Designing a minibinder for a Paenibacillus Rrf2 family regulator

The target is an Rrf2 family transcriptional regulator from Paenibacillus, or possibly one domain of it. Its binding site runs along a helix rich in basic side chains and onto a neighboring strand and loop. All complexes described here are models, and every binding outcome is a prediction drawn from them, not a measurement.

Target sequence: MTKRNIGSLQYKSFGLALQALVVLAKDGGTCPSCEIAKMMSSEPTLLRRILAKLAKESILVTREGRDGGYTLNKAPDQLTLAEVYRALEVGEARHEAVSGTMCVSDFGTQMKTACCGILEEVDRSVTEVLKNYTVADVVRKAGY

Starting binder, 84 residues: MSEEAKEKAEDIVEVAEILAEAAKKAKSEEGMKIIMREIDYLERELKKIFKEEAEEDEEYKEEFDKYFEEFYKFYKEVKELLKQ

Predicted structure:
Amino acid sequence: MTKRNIGSLQYKSFGLALQALVVLAKDGGTCPSCEIAKMMSSEPTLLRRILAKLAKESILVTREGRDGGYTLNKAPDQLTLAEVYRALEVGEARHEAVSGTMCVSDFGTQMKTACCGILEEVDRSVTEVLKNYTVADVVRKAGY
Amino acid sequence: MSEEAKEKAEDIVEVAEILAEAAKKAKSEEGMKIIMREIDYLERELKKIFKEEAEEDEEYKEEFDKYFEEFYKFYKEVKELLKQ
Repeated sequence: MTKRNIGSLQYKSFGLALQALVVLAKDGGTCPSCEIAKMMSSEPTLLRRILAKLAKESILVTREGRDGGYTLNKAPDQLTLAEVYRALEVGEARHEAVSGTMCVSDFGTQMKTACCGILEEVDRSVTEVLKNYTVADVVRKAGY
Repeated sequence: MSEEAKEKAEDIVEVAEILAEAAKKAKSEEGMKIIMREIDYLERELKKIFKEEAEEDEEYKEEFDKYFEEFYKFYKEVKELLKQ
């Protein structure tokens, strides 16, 4: 995704990823990206980006079959939301958005360094919360 | 060419790059075929945008050639990996 879309996409990507993972966990098998998109009523290109990122990070694998596609690489109760958050680089997008507001100067460079440290603490706190939840927890909370 | 069309084309090229990276980690020919299927879908979508938004305007055609050039770089990478 281009720089101009990073900030708005970070929250959307995580939410769509959770939905896709719930679909795959509930279905228990392999699902083509077009079927996942249909079930979620989501924009197909954005969903394909999310699935590709999850596959790149080994959260999903691709498998052949009559209706081959994506499947979970781990059981849903072994997939933490922290792993999903990291795979989608949500924290990196936030850091990049903040860093992009800093002026090009010695002051701006010093501000980037100071803010980077603070944002790393925020990211660790988010990860500490998310590591306590799995895809299975989301499935259960959604009433499946 | 609309700003929406440019964003979609850029998204398609970027997704192709991610898929090429995923393909380098694929462990089976079967998984590679699925990734190739995803890239074939993206090729059709990129061509559709070109036909609808750029084909009849020389300036837009030149801009769109940059998208095709980048896209086919990644397309070729996946195709070569599948031959292995």

The binder's first helix lies against the target helix that carries Arg48, Arg49, Ala52 and Lys56. Its second helix reaches target Ser33, Arg48 and the stretch from Thr62 to Gly69. Every edit is to the binder, and each mutant is built on and compared with the best design so far.

E38D is predicted to bind far worse than the starting design. Glu38, on the binder's second helix, hydrogen-bonds to target Ser33 and forms a salt bridge with target Arg48. Aspartate keeps the charge but is one carbon shorter, and the mutant has no reliable placement on the target. Reach probably matters here as well as charge.

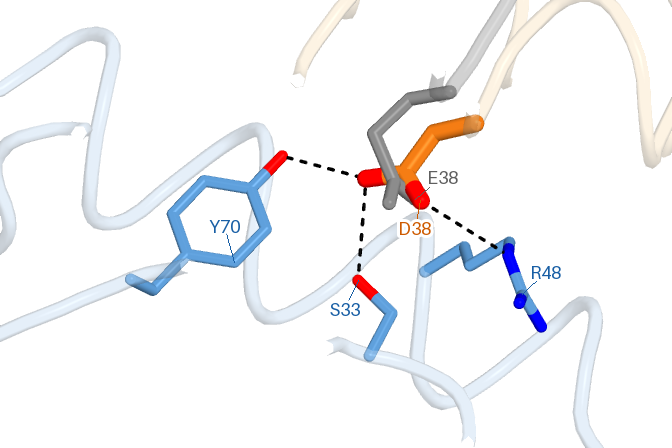
E38D near target Ser33, Arg48 and Tyr70, with the old side chain in gray, the new one in orange and target residues in blue. In every panel, a dashed line is a polar contact in that particular model; only those that persist from model to model count as bonds in the text.

For E7Q/E14L/L42D, predicted binding is much worse, with no dependable docking arrangement. The first two edits remove acids that pair Glu7 with target Arg4 and Glu14 with target Arg49. The third puts a charge in place of Leu42, which only grazes target Arg48. Lost salt bridges are a plausible cause, though the edits cannot be separated.

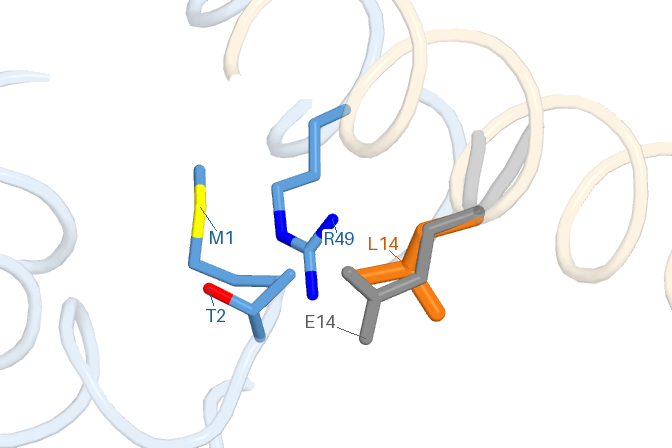
E14L, overlaid on the earlier design's pose, near target Met1, Thr2 and Arg49.

A22F is also predicted to bind far worse. Ala22, on the binder's first helix, sits against target Ala55 and Lys56. With phenylalanine there, the complex cannot be modeled with confidence, which suggests that a spot suited to a methyl group has too little room for a ring.

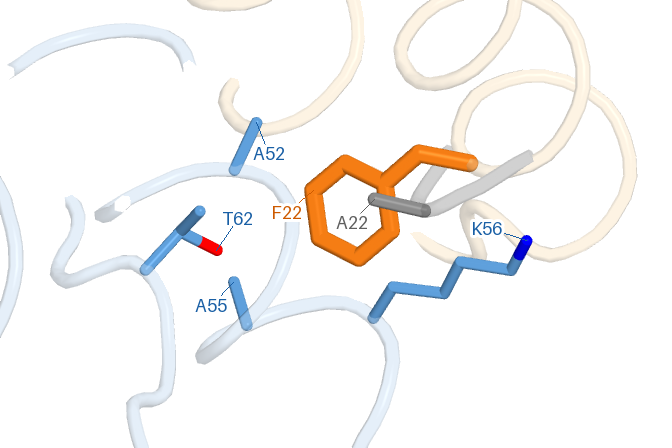
A22F beside target Ala52, Ala55, Lys56 and Thr62.

The mutant K6R/E14R/G31S shows a large drop in predicted binding and finds no convincing position. Binder Lys6 has no stable target contact to lose. E14R, however, turns the partner of target Arg49 into a like charge, and G31S adds a side chain where the binder backbone hydrogen-bonds to target Thr62. Repulsion is the likeliest explanation, but it is not tested alone.

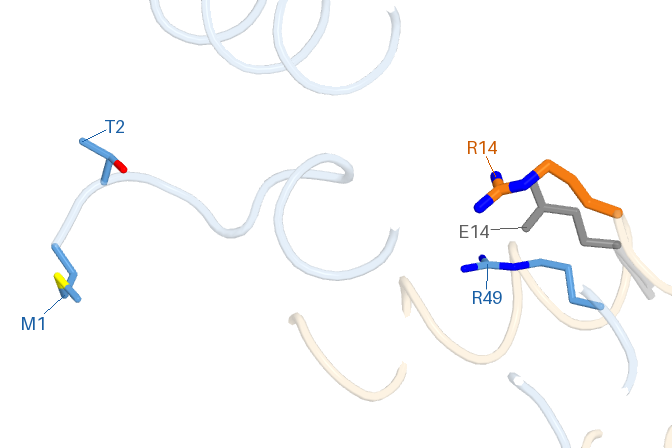
E14R facing target Met1, Thr2 and Arg49.

With A22G, the binder is predicted to bind much worse. Glycine removes the methyl group that rests on target Ala55 and Lys56, and it generally makes a helix less stable. Either effect could explain why the docking becomes uncertain. Alanine fares better here than both the larger and the smaller replacement.

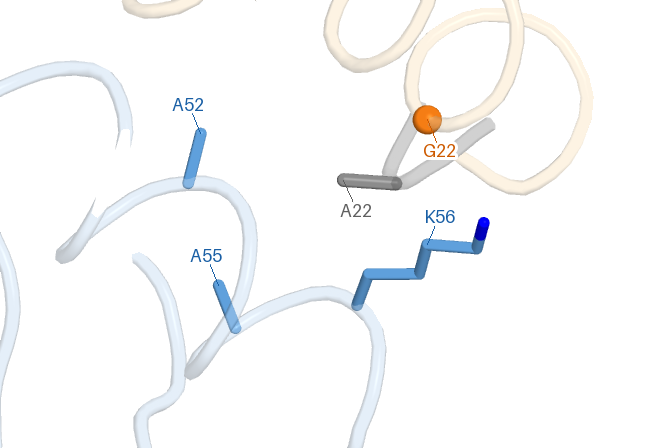
A22G next to target Ala52, Ala55 and Lys56.

E30S is predicted to bind better. Glu30, on the binder's second helix, lies against target Glu64, bringing two negative charges close together. Serine still contacts Glu64 but is neutral, so the gain probably comes from relieving repulsion. This mutant becomes the best design so far, and Ser30 is carried forward.

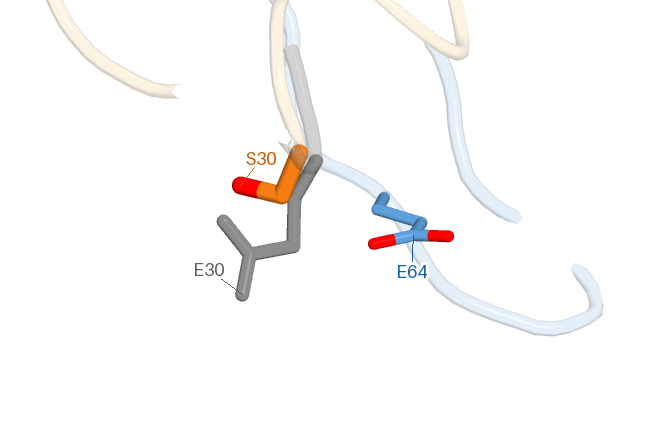
E30S alongside target Glu64.

Adding I18Y gives a design predicted to bind far worse. Ile18, on the binder's first helix, nestles against target Ala52, Lys53 and Lys56. Tyrosine replaces this compact branched side chain with a longer aromatic one, and no trustworthy complex emerges. The ring may be hard to accommodate with the rest of the binder as it stands.

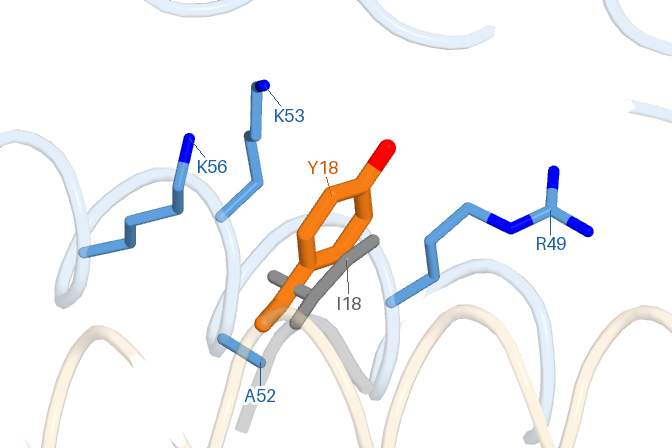
I18Y among target Arg49, Ala52, Lys53 and Lys56.

E38G is predicted to bind much worse than the best design so far, and its placement is unresolved. Glycine can make neither the hydrogen bond to target Ser33 nor the salt bridge to target Arg48, and it may loosen the helix. Together with E38D, this points to a need for a full-length acidic side chain.

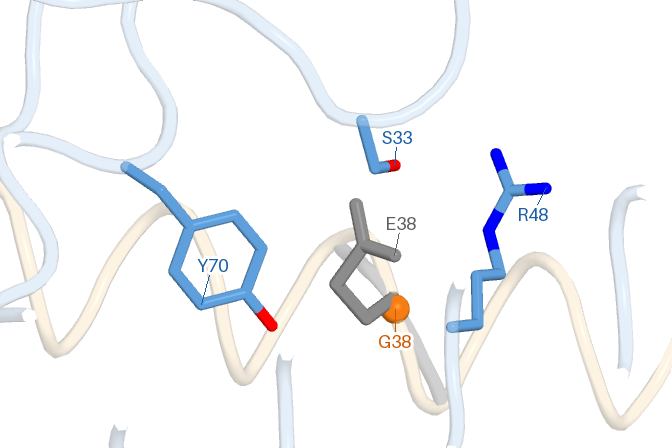
E38G, overlaid on the earlier design's pose, near target Ser33, Arg48 and Tyr70.

K6R/D11M/I18Y is predicted to bind far better. Binder Asp11 gives up a salt bridge with target Arg4, and Met11 instead lies across target Thr45, Leu46 and Arg49, a patch whose nonpolar atoms suit a flexible hydrophobic chain. Tyr18 keeps the isoleucine's contacts and extends to Arg49. Binder Lys8 now meets target Thr45, while Ala22 loses touch with target Lys56.

Since I18Y alone fares badly on the same parent, the accompanying edits change the result. Met11 is the likelier contributor, because Arg6, like the lysine before it, has no lasting contact, but neither is isolated. All three edits join Ser30 in the best design so far.

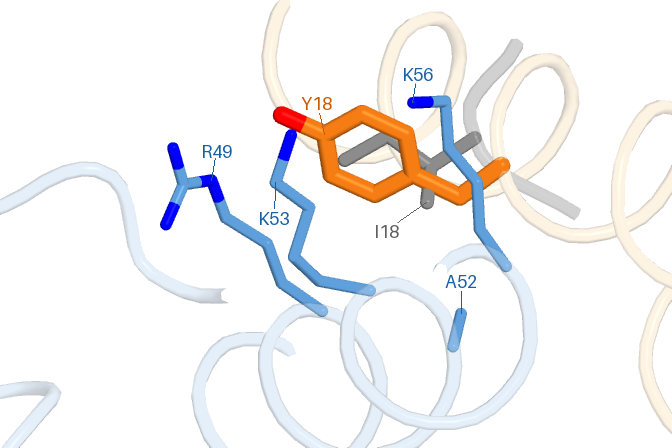
I18Y with target Arg49, Ala52, Lys53 and Lys56.

Predicted binding is far worse for Y18W/A22K/E38K, which has no well-defined bound arrangement. Tryptophan enlarges the ring lying on the target helix, Lys22 puts a long charged chain where alanine meets target Ala55, and Lys38 swaps the acidic partner of target Arg48 for a positive charge. Any of these could be responsible.

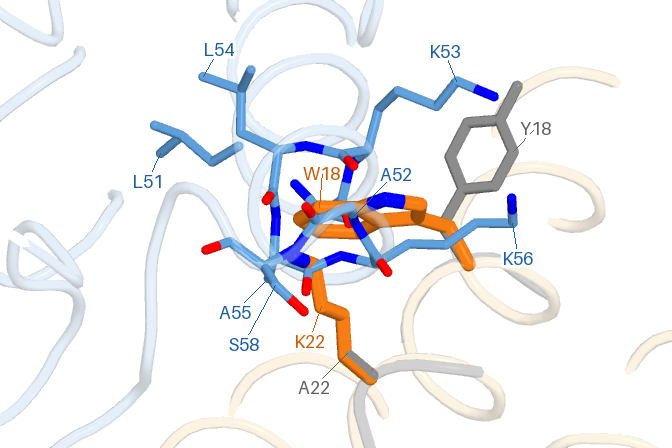
Y18W and A22K, overlaid on the earlier design's pose, along target residues Leu51 to Ser58.

E21L/A22G/S30A is predicted to bind worse. Leu21 rests on target Lys56 as the glutamate did, but without a complementary charge. Gly22 loses the alanine's contact with target Ala55 and only brushes Lys56. Ala30 makes a backbone-to-backbone hydrogen bond with target Glu64, and binder Lys33 gains packing and a salt bridge there. These additions evidently fall short, and the earlier A22G result makes the glycine a reasonable suspect.

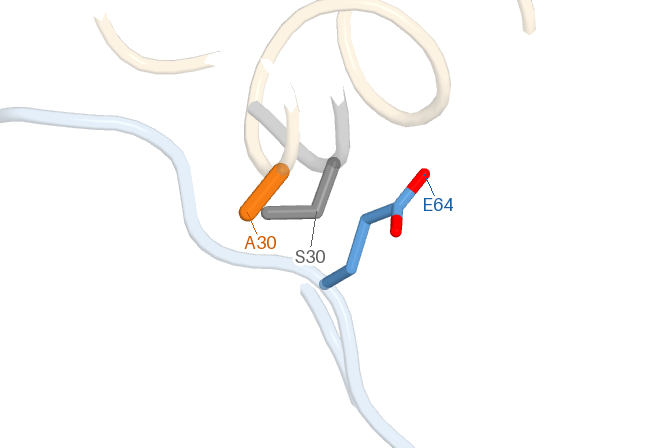
S30A next to target Glu64.

The combination E10M/Y18R/R37Y is predicted to bind much worse, leaving the binder without a credible position. Glu10 has only a glancing contact with target Thr2. Y18R puts a positive charge among target Arg49, Lys53 and Lys56, and R37Y removes the arginine that hydrogen-bonds to the backbone of target Gly68. These two edits seem the more likely causes.

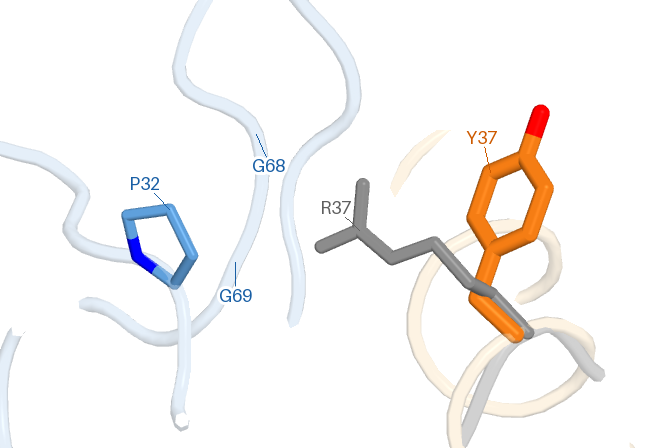
R37Y, overlaid on the earlier design's pose, near target Pro32, Gly68 and Gly69.

K8T/Y18W/G31Y likewise is predicted to bind far worse, and the model settles on no clear complex. Threonine shortens the side chain that reaches target Thr45, tryptophan adds bulk against the target helix, and tyrosine puts a large ring where glycine approaches target Thr62. Crowding is plausible. Both mutants containing Trp18 fare poorly, but each has other disruptive edits.

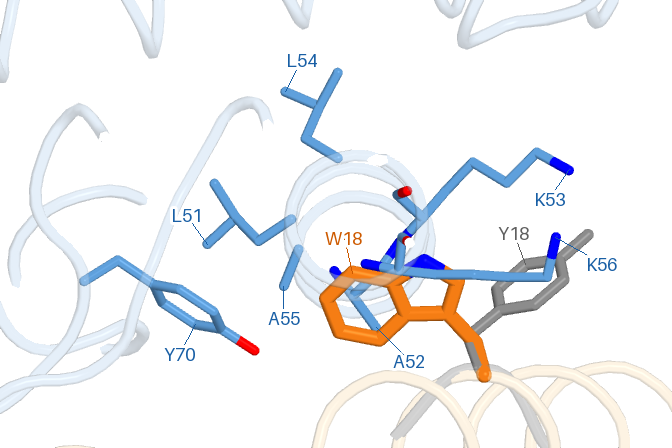
Y18W, overlaid on the earlier design's pose, near target Leu51 to Lys56 and Tyr70.

E10Y/V15S/E21D is predicted to bind about as well as the best design so far. Tyr10 trades a faint contact with target Thr2 for packing against target Met1. Ser15 only skims target Arg48, Arg49 and Ala52, where valine sat firmly on the arginines, and Asp21 stays against target Lys56. Gains and losses may cancel, or these positions may be tolerant. The edits are not kept.

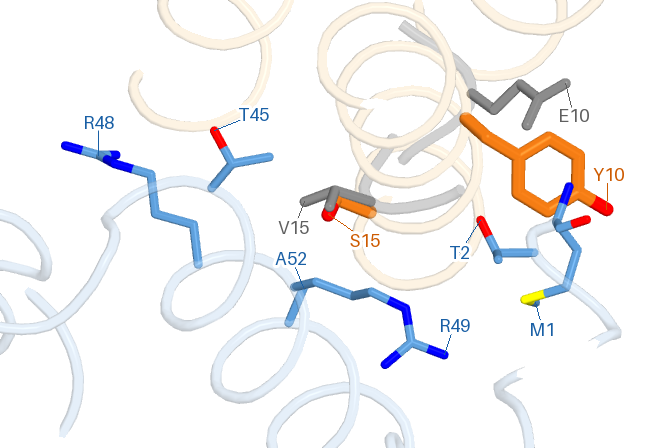
V15S and E10Y with target Met1, Thr2, Thr45, Arg48, Arg49 and Ala52.

For G31S/K33R/I34F, the prediction is worse binding. Ser31 still hydrogen-bonds to target Thr62, while Arg33 loses the lysine's light touch on target Glu64. Phe34 keeps target Thr62, Gly68 and Gly69 and reaches Tyr70, but leaves Arg63 and Glu64. Binder Ser30 exchanges its packing on Glu64 for a hydrogen bond to the backbone of target Gly65. The hydrogen bonds from binder Arg37 to target Gly68 and from binder Glu38 to target Ser33 disappear, suggesting that the added bulk shifts the second helix.

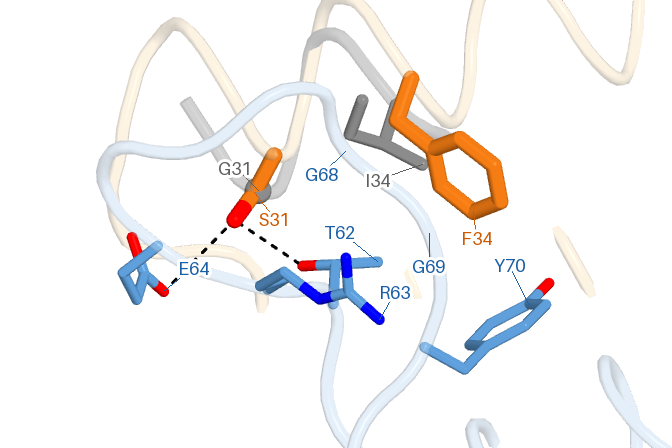
I34F and G31S against target Thr62, Arg63, Glu64, Gly68, Gly69 and Tyr70.

S2P leaves predicted binding essentially unchanged. Position 2 lies in the loop at the binder's N-terminus, and neither serine nor proline holds a contact with the target, which fits the lack of effect. Serine stays.

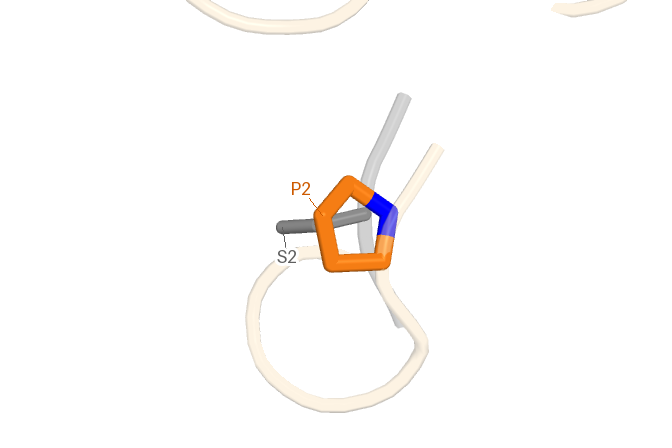
S2P, with no target residue close enough to be drawn.

E7Y/M11S/Y41E is predicted to bind about the same. Glu7 has no persistent contact in the best design so far, whereas Tyr7 lies on target Thr45 and hydrogen-bonds to target Arg49. Ser11 keeps only Arg49 of the methionine's partners, and Glu41 loses the tyrosine's packing on target Arg48. Elsewhere, binder Val15 gains target Ala52, and binder Leu42 and Glu45 engage Arg48, the latter through a salt bridge. The binder's Lys8, Tyr18 and Glu38 let go of target Thr45, Arg49 and Ser33, respectively. Tyr7 may partly stand in for Met11, but with no net gain the edits are dropped.

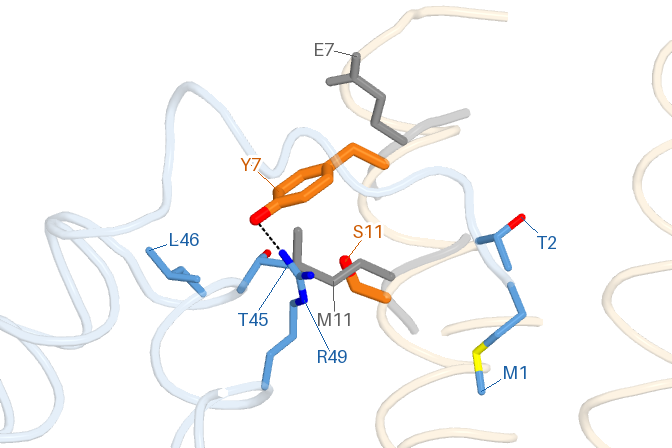
M11S and E7Y near target Met1, Thr2, Thr45, Leu46 and Arg49.

The best design overall is K6R/D11M/I18Y/E30S. It is predicted to bind far better than the starting design, and its interface is modeled with confidence.

Final binder: MSEEAREKAEMIVEVAEYLAEAAKKAKSESGMKIIMREIDYLERELKKIFKEEAEEDEEYKEEFDKYFEEFYKFYKEVKELLKQ

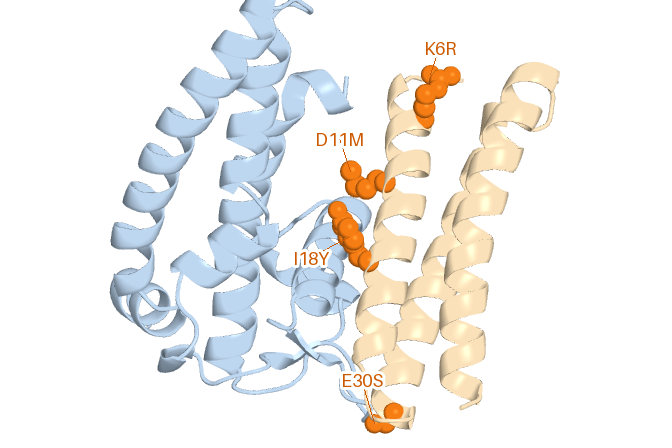
The whole final complex, with the target in pale blue, the binder in pale orange and side chains that differ from the start as orange spheres.

On the binder's first helix, the predictions favor nonpolar cover for the target helix, with an acid placed to meet its positive charge. Met11 covers target Thr45, Leu46 and Arg49, Glu14 pairs with Arg49, and Val15 and Leu19 fill in around Arg48, Arg49 and Ala52. Tyr18 spans target Arg49 to Lys56, though it is favored only alongside K6R/D11M. Position 22 does best as alanine against target Ala55, and Lys25 hydrogen-bonds to the backbone of target Lys56. Positions 11, 15, 21 and 41 can change without a predicted loss in certain combinations.

On the second helix, the predictions favor a full-length glutamate at 38 to reach target Ser33 and Arg48, and a small neutral residue such as serine at 30 beside target Glu64. With less direct evidence, they favor Gly31 against target Thr62, Ile34 across the strand and loop, and Arg37 at the backbone of target Gly68.

The clearest things to avoid are an acid at 30, a shortened side chain at 38, and glycine or a bulky ring at 22. Mutants with several edits also caution against positive charges at 14, 18 or 38, and against extra bulk at 31 and 34.